The target is an acetyltransferase from Bacillaceae.

Target sequence: MEVREPLERDLMHFTRYSIDFLHVMKERETTKEARAEQLRERKFWAADVFLSEDPKQKLYVAEVQGRMTGYALGRMDDNNQGTIQEIYVDEFYRREGIGSQLCRAVLAWMDEQNVSDVRVSPPFDLQRSLDGFLRAVGFCPVQTTYSFQKNSR

Starting minibinder: SRERERRAAMAILASVLADEGFGELARAHANRVWDEVADAVGGSFAEKMEELHREMEEVVAEERRRQ

Computed backbone of the complex, before any changes:
Amino acid sequence: MEVREPLERDLMHFTRYSIDFLHVMKERETTKEARAEQLRERKFWAADVFLSEDPKQKLYVAEVQGRMTGYALGRMDDNNQGTIQEIYVDEFYRREGIGSQLCRAVLAWMDEQNVSDVRVSPPFDLQRSLDGFLRAVGFCPVQTTYSFQKNSR
Amino acid sequence: SRERERRAAMAILASVLADEGFGELARAHANRVWDEVADAVGGSFAEKMEELHREMEEVVAEERRRQ
Repeated sequence: MEVREPLERDLMHFTRYSIDFLHVMKERETTKEARAEQLRERKFWAADVFLSEDPKQKLYVAEVQGRMTGYALGRMDDNNQGTIQEIYVDEFYRREGIGSQLCRAVLAWMDEQNVSDVRVSPPFDLQRSLDGFLRAVGFCPVQTTYSFQKNSR
Repeated sequence: SRERERRAAMAILASVLADEGFGELARAHANRVWDEVADAVGGSFAEKMEELHREMEEVVAEERRRQ
């Protein structure tokens, strides 16, 4: 298993995994037209990220025996704050340490950029399931956000 | 880099048009339309792809009217 920077041949695999991430992390659109637009926008976004030479962004991919199995996307802002924006591992390759190695690659890149404040913000419904993983990498929870439920009547 | 960008545009466009049911009809025109869009539209790759997609929708619609 290897974590590396992407190669051109990884484009369509990365795009597919980015869609899998979308389905796990974001609300699903209800109409056919809205779903098609969401998929189109995501595919264009994925290729834009993949081709980007933005020095405030880093993409890593994981490979097992010539097959791409996951990715991690790191970003930093103008205030020298880092974020692990996305991380995804193929469901059939989970529990093999791939997620930890992808996270550590992004964190090493952040360290090279002298960024020490790095955060990750999973959706609320995934926080408990990811807690053990995130703590093992070195993250600690720092806040909880409550949303006002206007239509709870 | 220009050729890498074009290859990415063609692969992604093909995938998007397949999702939308436009299939093979638009492929013959896509490289020419990309050359026009890439020269005319500044901005990100995603912005160029949105314009390409818009123009390819017009190409597909015109071809269907001719048939």

Every structure and outcome here is computed, and none has been confirmed by experiment.

## Candidate 1

Problem: Is R7->N + A8->D + D19->Y + A46->N predicted to improve on the starting binder, our first working design?

Solution: No, a large regression, with no reliable pose. The edits remove salt bridges to target E8 and K43 and enlarge two alanines resting on target L51, F44 and D48.

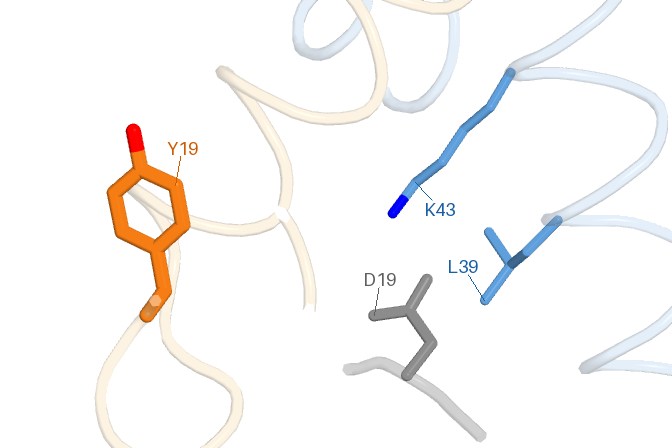
D19->Y overlaid on the earlier pose near target L39 and K43, with the old side chain gray, the new orange and target residues blue. Each close-up shows one of several predicted models, with close polar atoms joined by dashes; the text goes by what most predictions agree on, which may be fewer bonds.

## Candidate 2

Problem: Identify the predicted impact of R7->K + I12->V + E20->L + F45->Y on binding strength.

Solution: It falls sharply, and placement becomes uncertain. Binder I12 sits among target L11, M12, T15, K43, F44 and A47, a space valine may underfill. Leucine also cannot keep binder E20's salt bridge to target R40.

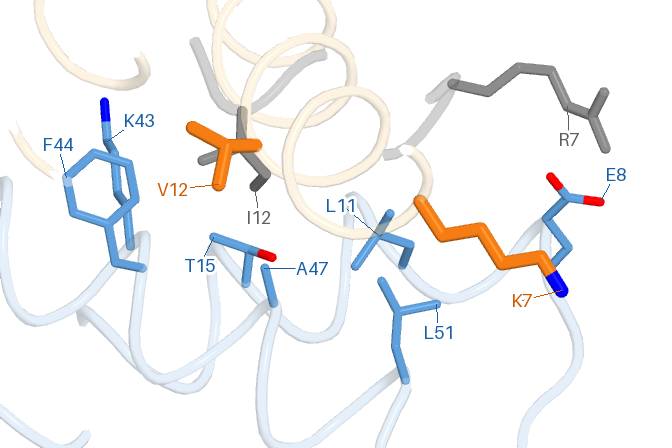
I12->V and R7->K with target E8, L11, F44 and A47.

## Candidate 3

Problem: Does R4->F + V16->W + E20->Y + H53->E enhance predicted affinity?

Solution: No, it is greatly diminished, with no dependable pose. Binder V16, in the first helix, fits against target R40, K43 and F44, where tryptophan may be too bulky, though four edits share the result.

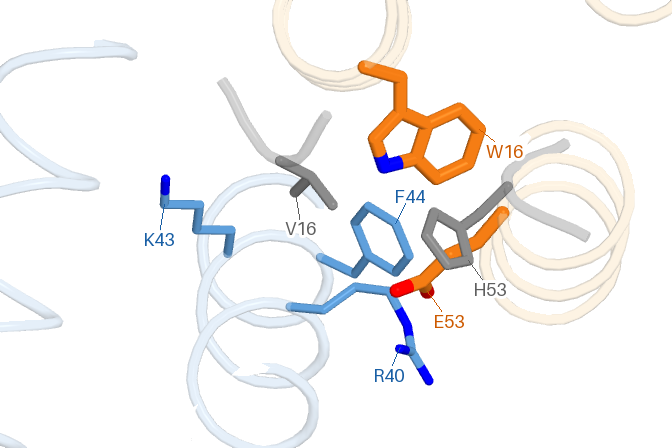
V16->W and H53->E on the earlier pose, with target R40, K43 and F44.

## Candidate 4

Problem: Would you expect S15->D + A46->E to help the binder engage the target?

Solution: No, it should hinder engagement severely. Binder D15 turns a hydrogen bond to target K43 into a salt bridge and touches target M12, which binder I12 loses. Binder E46 brings negative charge near target D48 and gives up alanine's backbone hydrogen bond to it, along with packing on target F44. Those losses may outweigh the gain.

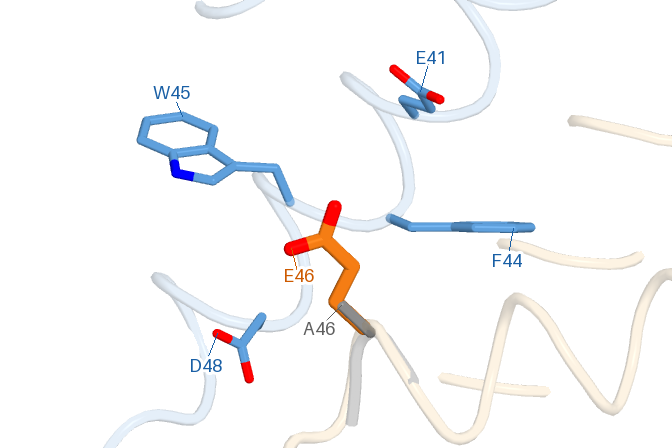
A46->E among target E41, F44, W45 and D48.

## Candidate 5

Problem: Does V16->A + S44->L improve modelled binding?

Solution: No, a large regression, without a settled pose. Alanine probably covers less of target R40, K43 and F44, while leucine adds bulk at a binder loop position that only grazes target D48.

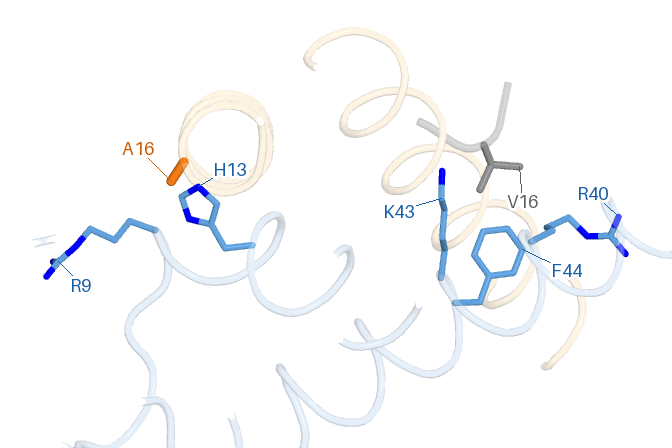
V16->A on the earlier pose, with target R40, K43 and F44.

## Candidate 6

Problem: What is the computed impact of S15->A + V16->Q + F45->T + H53->E?

Solution: Binding strength drops steeply, and no trustworthy pose emerges. Alanine cannot keep serine's hydrogen bond to target K43. Binder F45, in the third helix, covers target A47, D48 and L51, which small, polar threonine probably cannot match.

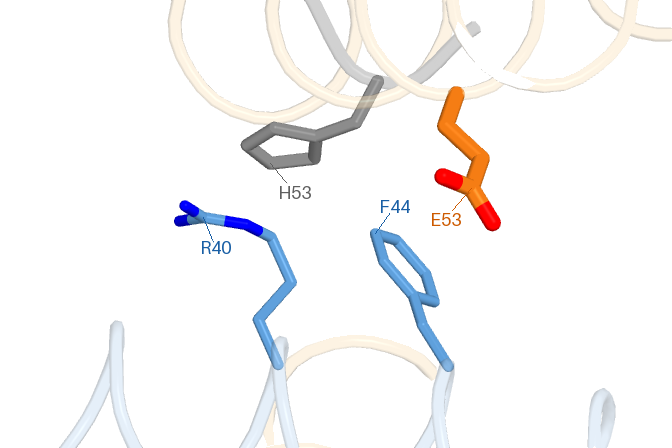
H53->E on the earlier pose, beside target R40 and F44.

## Candidate 7

Problem: Does R7->K + F45->L show enhanced predicted affinity over the working design?

Solution: No, it is much diminished, with placement unresolved. Both edits look conservative, but lysine may reach target E8 less well, and leucine lacks the broad ring that lies against target A47 and L51.

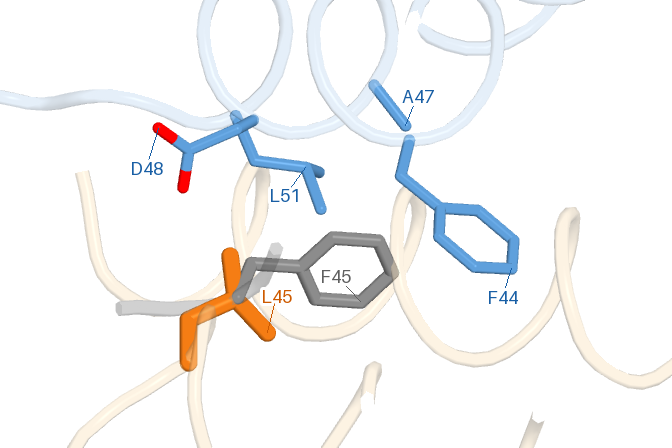
F45->L on the earlier pose, with target A47, D48 and L51.

## Candidate 8

Problem: Would you expect E20->Q + M49->S to help engagement?

Solution: No, it should hinder it greatly, and no convincing pose forms. Glutamine lacks the charge that pairs with target R40, and serine probably sacrifices methionine's nonpolar contact with target F44.

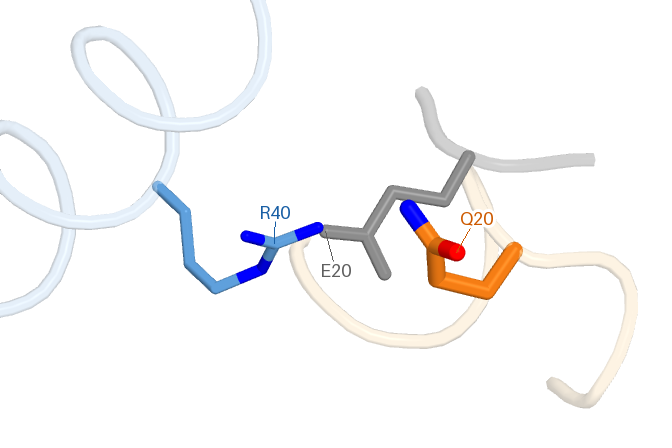
E20->Q beside target R40.

## Candidate 9

Problem: Is R7->L + D19->V + E20->R + F45->R a predicted improvement?

Solution: No, a large regression, with no reliable placement. The salt bridges to target E8, K43 and R40 all lose their binder partners. One new arginine may repel target R40, and the other puts charge by greasy target L51.

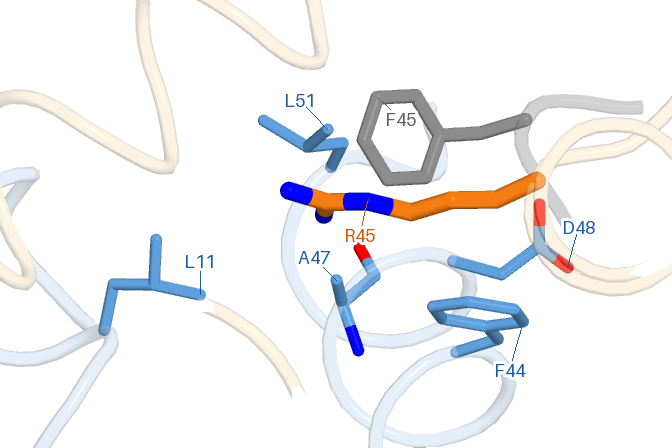
F45->R on the earlier pose, with target A47, D48 and L51.

## Candidate 10

Problem: Identify the modelled impact of A18->R + D19->E.

Solution: Binding strength decreases heavily, and the pose is uncertain. Binder A18 has no consistent target contact, and glutamate retains the charge that pairs with target K43, so the contacts leave this unexplained.

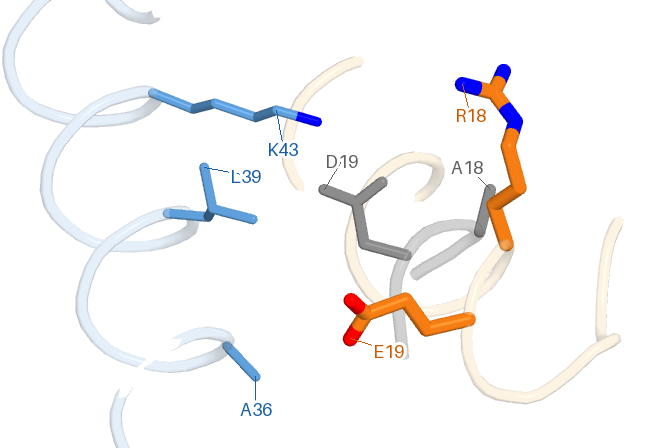
A18->R and D19->E on the earlier pose, near target A36, L39 and K43.

## Candidate 11

Problem: Does S15->D + A46->F + E50->R + H53->N enhance computed affinity?

Solution: No, it is far lower, with no firm pose. Arginine turns binder E50's attraction to target R40 into possible repulsion, and the edits at 46 and 53 both alter packing on target F44.

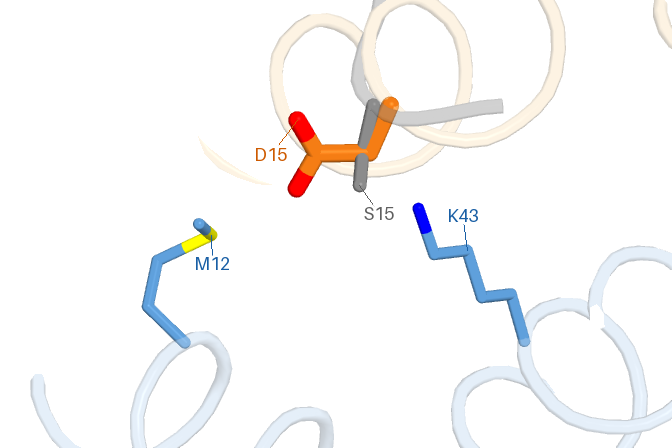
S15->D beside target M12 and K43.

## Candidate 12

Problem: Would you expect S15->D + R27->E + A46->E + E50->H to help engagement?

Solution: Yes, it should help, and this becomes the working design. Binder D15 again touches target M12 and pairs with target K43. Binder E46 now packs on target F44, W45 and D48, despite the like charge. Binder H50 gives up a salt bridge to target R40 but replaces an acid near target E41, packing on it and target F44.

Only R27->E and E50->H distinguish this from candidate 4. Binder position 27 has no steady target contact, so relieved repulsion at 50 is the likelier explanation, though it is not isolated.

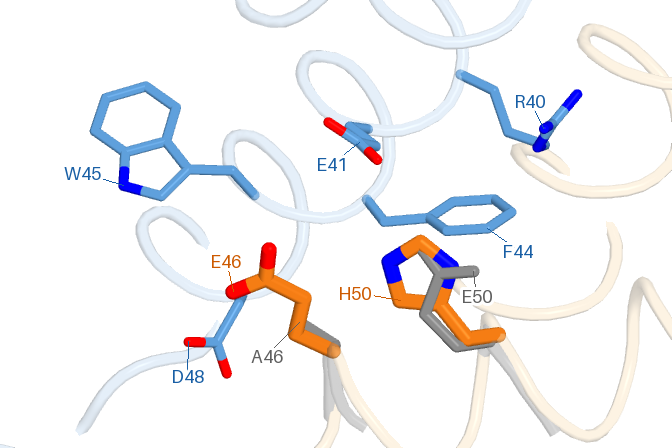
A46->E and E50->H with target R40, E41, F44, W45 and D48.

## Candidate 13

Problem: Does H53->D + Q67->R improve predicted binding over the new working design?

Solution: No, a regression. Binder D53 gains a salt bridge to target R40 and still touches target F44, while binder position 67 stays out of contact. However, binder V16 loses target F44 and binder H50 loses target E41, so the charge pair may come at the expense of fit.

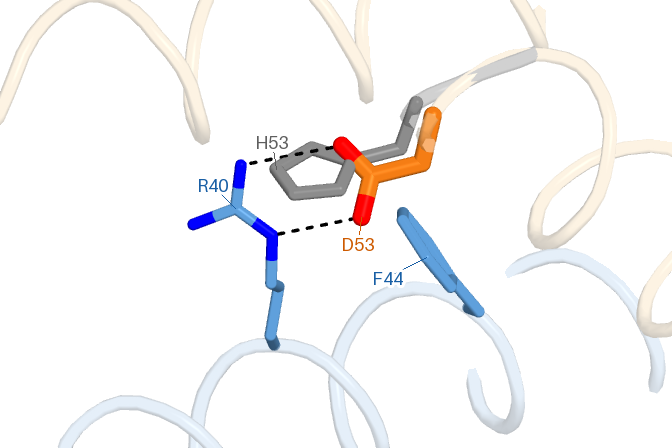
H53->D beside target R40 and F44.

## Candidate 14

Problem: Identify the predicted impact of I12->T + H50->F.

Solution: Binding strength plunges, leaving no credible pose. Threonine is smaller and more polar than isoleucine, probably a poor match for target L11, M12, F44 and A47. Phenylalanine may also suit charged target E41 less than histidine does.

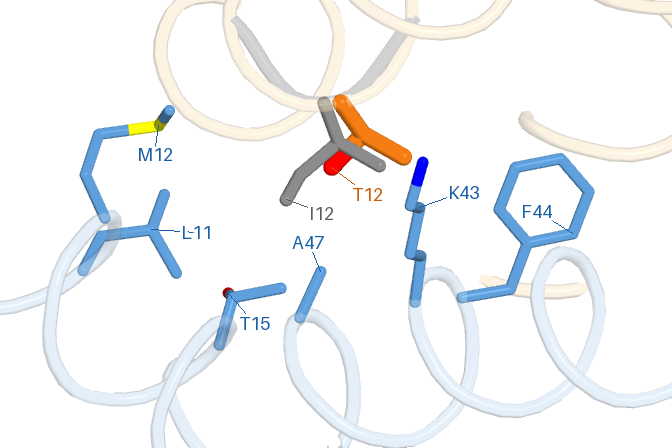
I12->T among target L11, M12, T15, K43, F44 and A47.

## Candidate 15

Problem: Does F45->Y + E46->A enhance modelled affinity?

Solution: No, it is greatly diminished. Binder Y45 keeps the packing on target A47, D48 and L51 and makes a backbone hydrogen bond to target D48. Alanine removes the like charge but loses target W45. That loss or tyrosine's hydroxyl could matter, though the contacts hardly explain so large a drop.

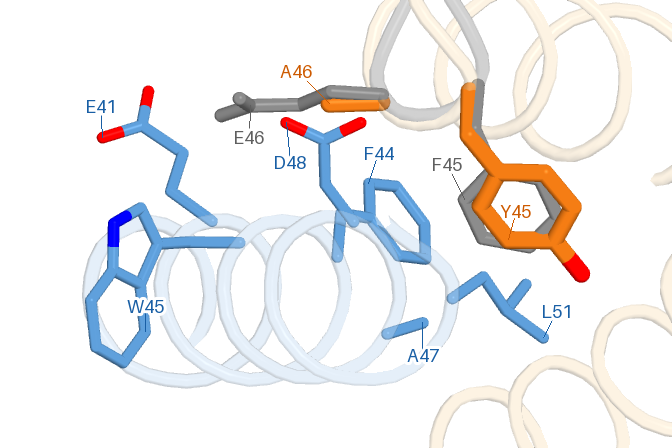
F45->Y and E46->A with target F44, W45, A47, D48 and L51.

## Candidate 16

Problem: Would you expect A11->V + F45->M to help engagement?

Solution: No, it should hinder it badly. The binder shifts: its V11 meets target F44, and its M45 keeps only target L51. Binder R4 loses target L51, and binder I12 loses target M12 and A47. The aromatic ring may have helped hold the binder in register.

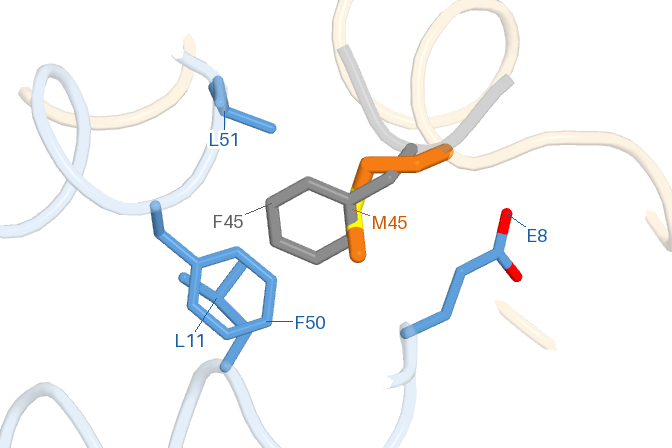
F45->M with the old binder laid onto the new pose, near target L11, F50 and L51.

## Candidate 17

Problem: Is A11->L + L17->Y a predicted improvement?

Solution: Yes, an improvement, and both edits join the working design. Binder A11 only brushes target L11 and M12, whereas leucine packs on target M12, a plausible hydrophobic gain. Binder Y17 makes no steady target contact but could act indirectly. Binder E46 gains a backbone hydrogen bond to target D48, and binder H53 a hydrogen bond to target R40. Meanwhile, binder V16 loses target K43 and F44, and binder D19 loses its salt bridge.

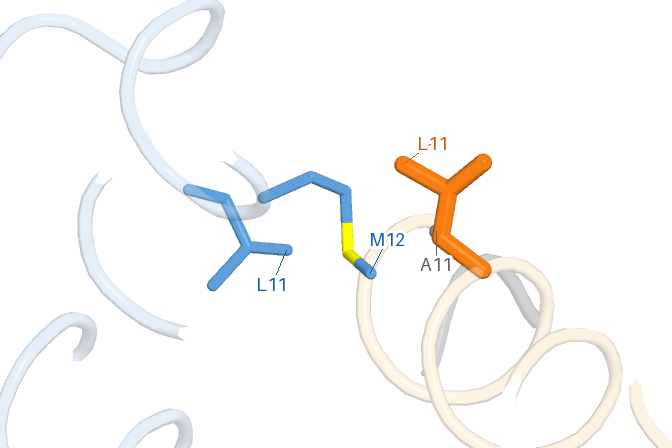
A11->L beside target L11 and M12.

## Candidate 18

Problem: What is the computed impact of E5->Q + L11->R + F45->M + M49->V?

Solution: Binding strength falls steeply, with no dependable placement. Arginine puts charge against nonpolar target M12, while the edits at 45 and 49 probably thin the packing on target A47 and F44.

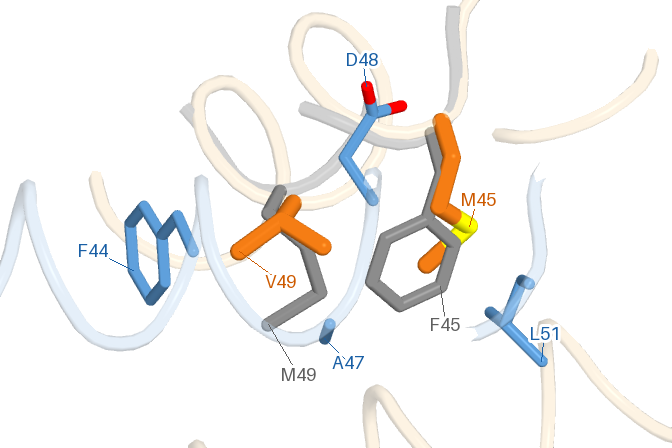
F45->M and M49->V on the earlier pose, with target F44, A47, D48 and L51.

## Candidate 19

Problem: Does E5->L + A8->G + L11->G + F45->V enhance predicted affinity?

Solution: No, it is much diminished, and the pose is unresolved. The glycines remove side chains touching target L51 and M12 and may loosen the binder's first helix, while valine offers less surface than phenylalanine.

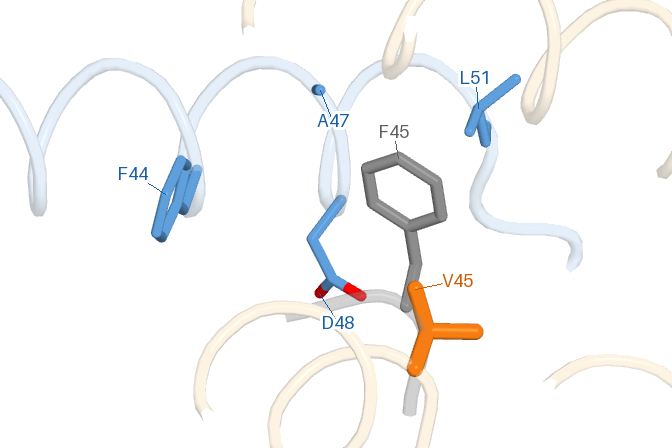
F45->V on the earlier pose, with target A47, D48 and L51.

## What the target wants

The best design is candidate 17, carrying A11->L + S15->D + L17->Y + R27->E + A46->E + E50->H. It is predicted to bind far better than the start, with a confidently modelled interface.

Final sequence: SRERERRAAMLILADVYADEGFGELAEAHANRVWDEVADAVGGSFEEKMHELHREMEEVVAEERRRQ

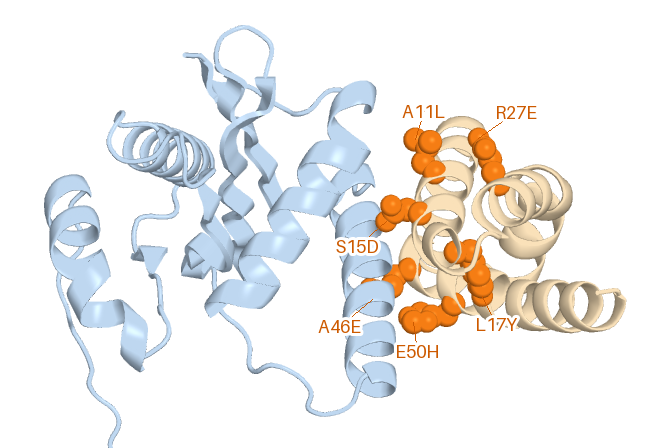
The final complex, with the target pale blue, the binder pale orange and the changed side chains as orange spheres.

The predictions favor a nonpolar core: binder I12 against target M12, F44 and A47, binder F45 over target A47, D48 and L51, and binder M49 on target F44. Binder L11 extends it to target M12, binder R4 and A8 flank target L51, and a medium-sized binder V16 rests on target R40.

Around that core, they favor binder R7 paired with target E8, and binder D15 with target R16 and K43. Histidines at binder 50 and 53 pack on target F44, the latter also hydrogen bonding to target R40. Binder E46 reaches target W45, but appears in improved designs only alongside binder H50 and E27.

The predictions argue against shrinking binder I12, replacing binder F45, or trading packing for a salt bridge. Since every candidate combines edits, these preferences remain inferences.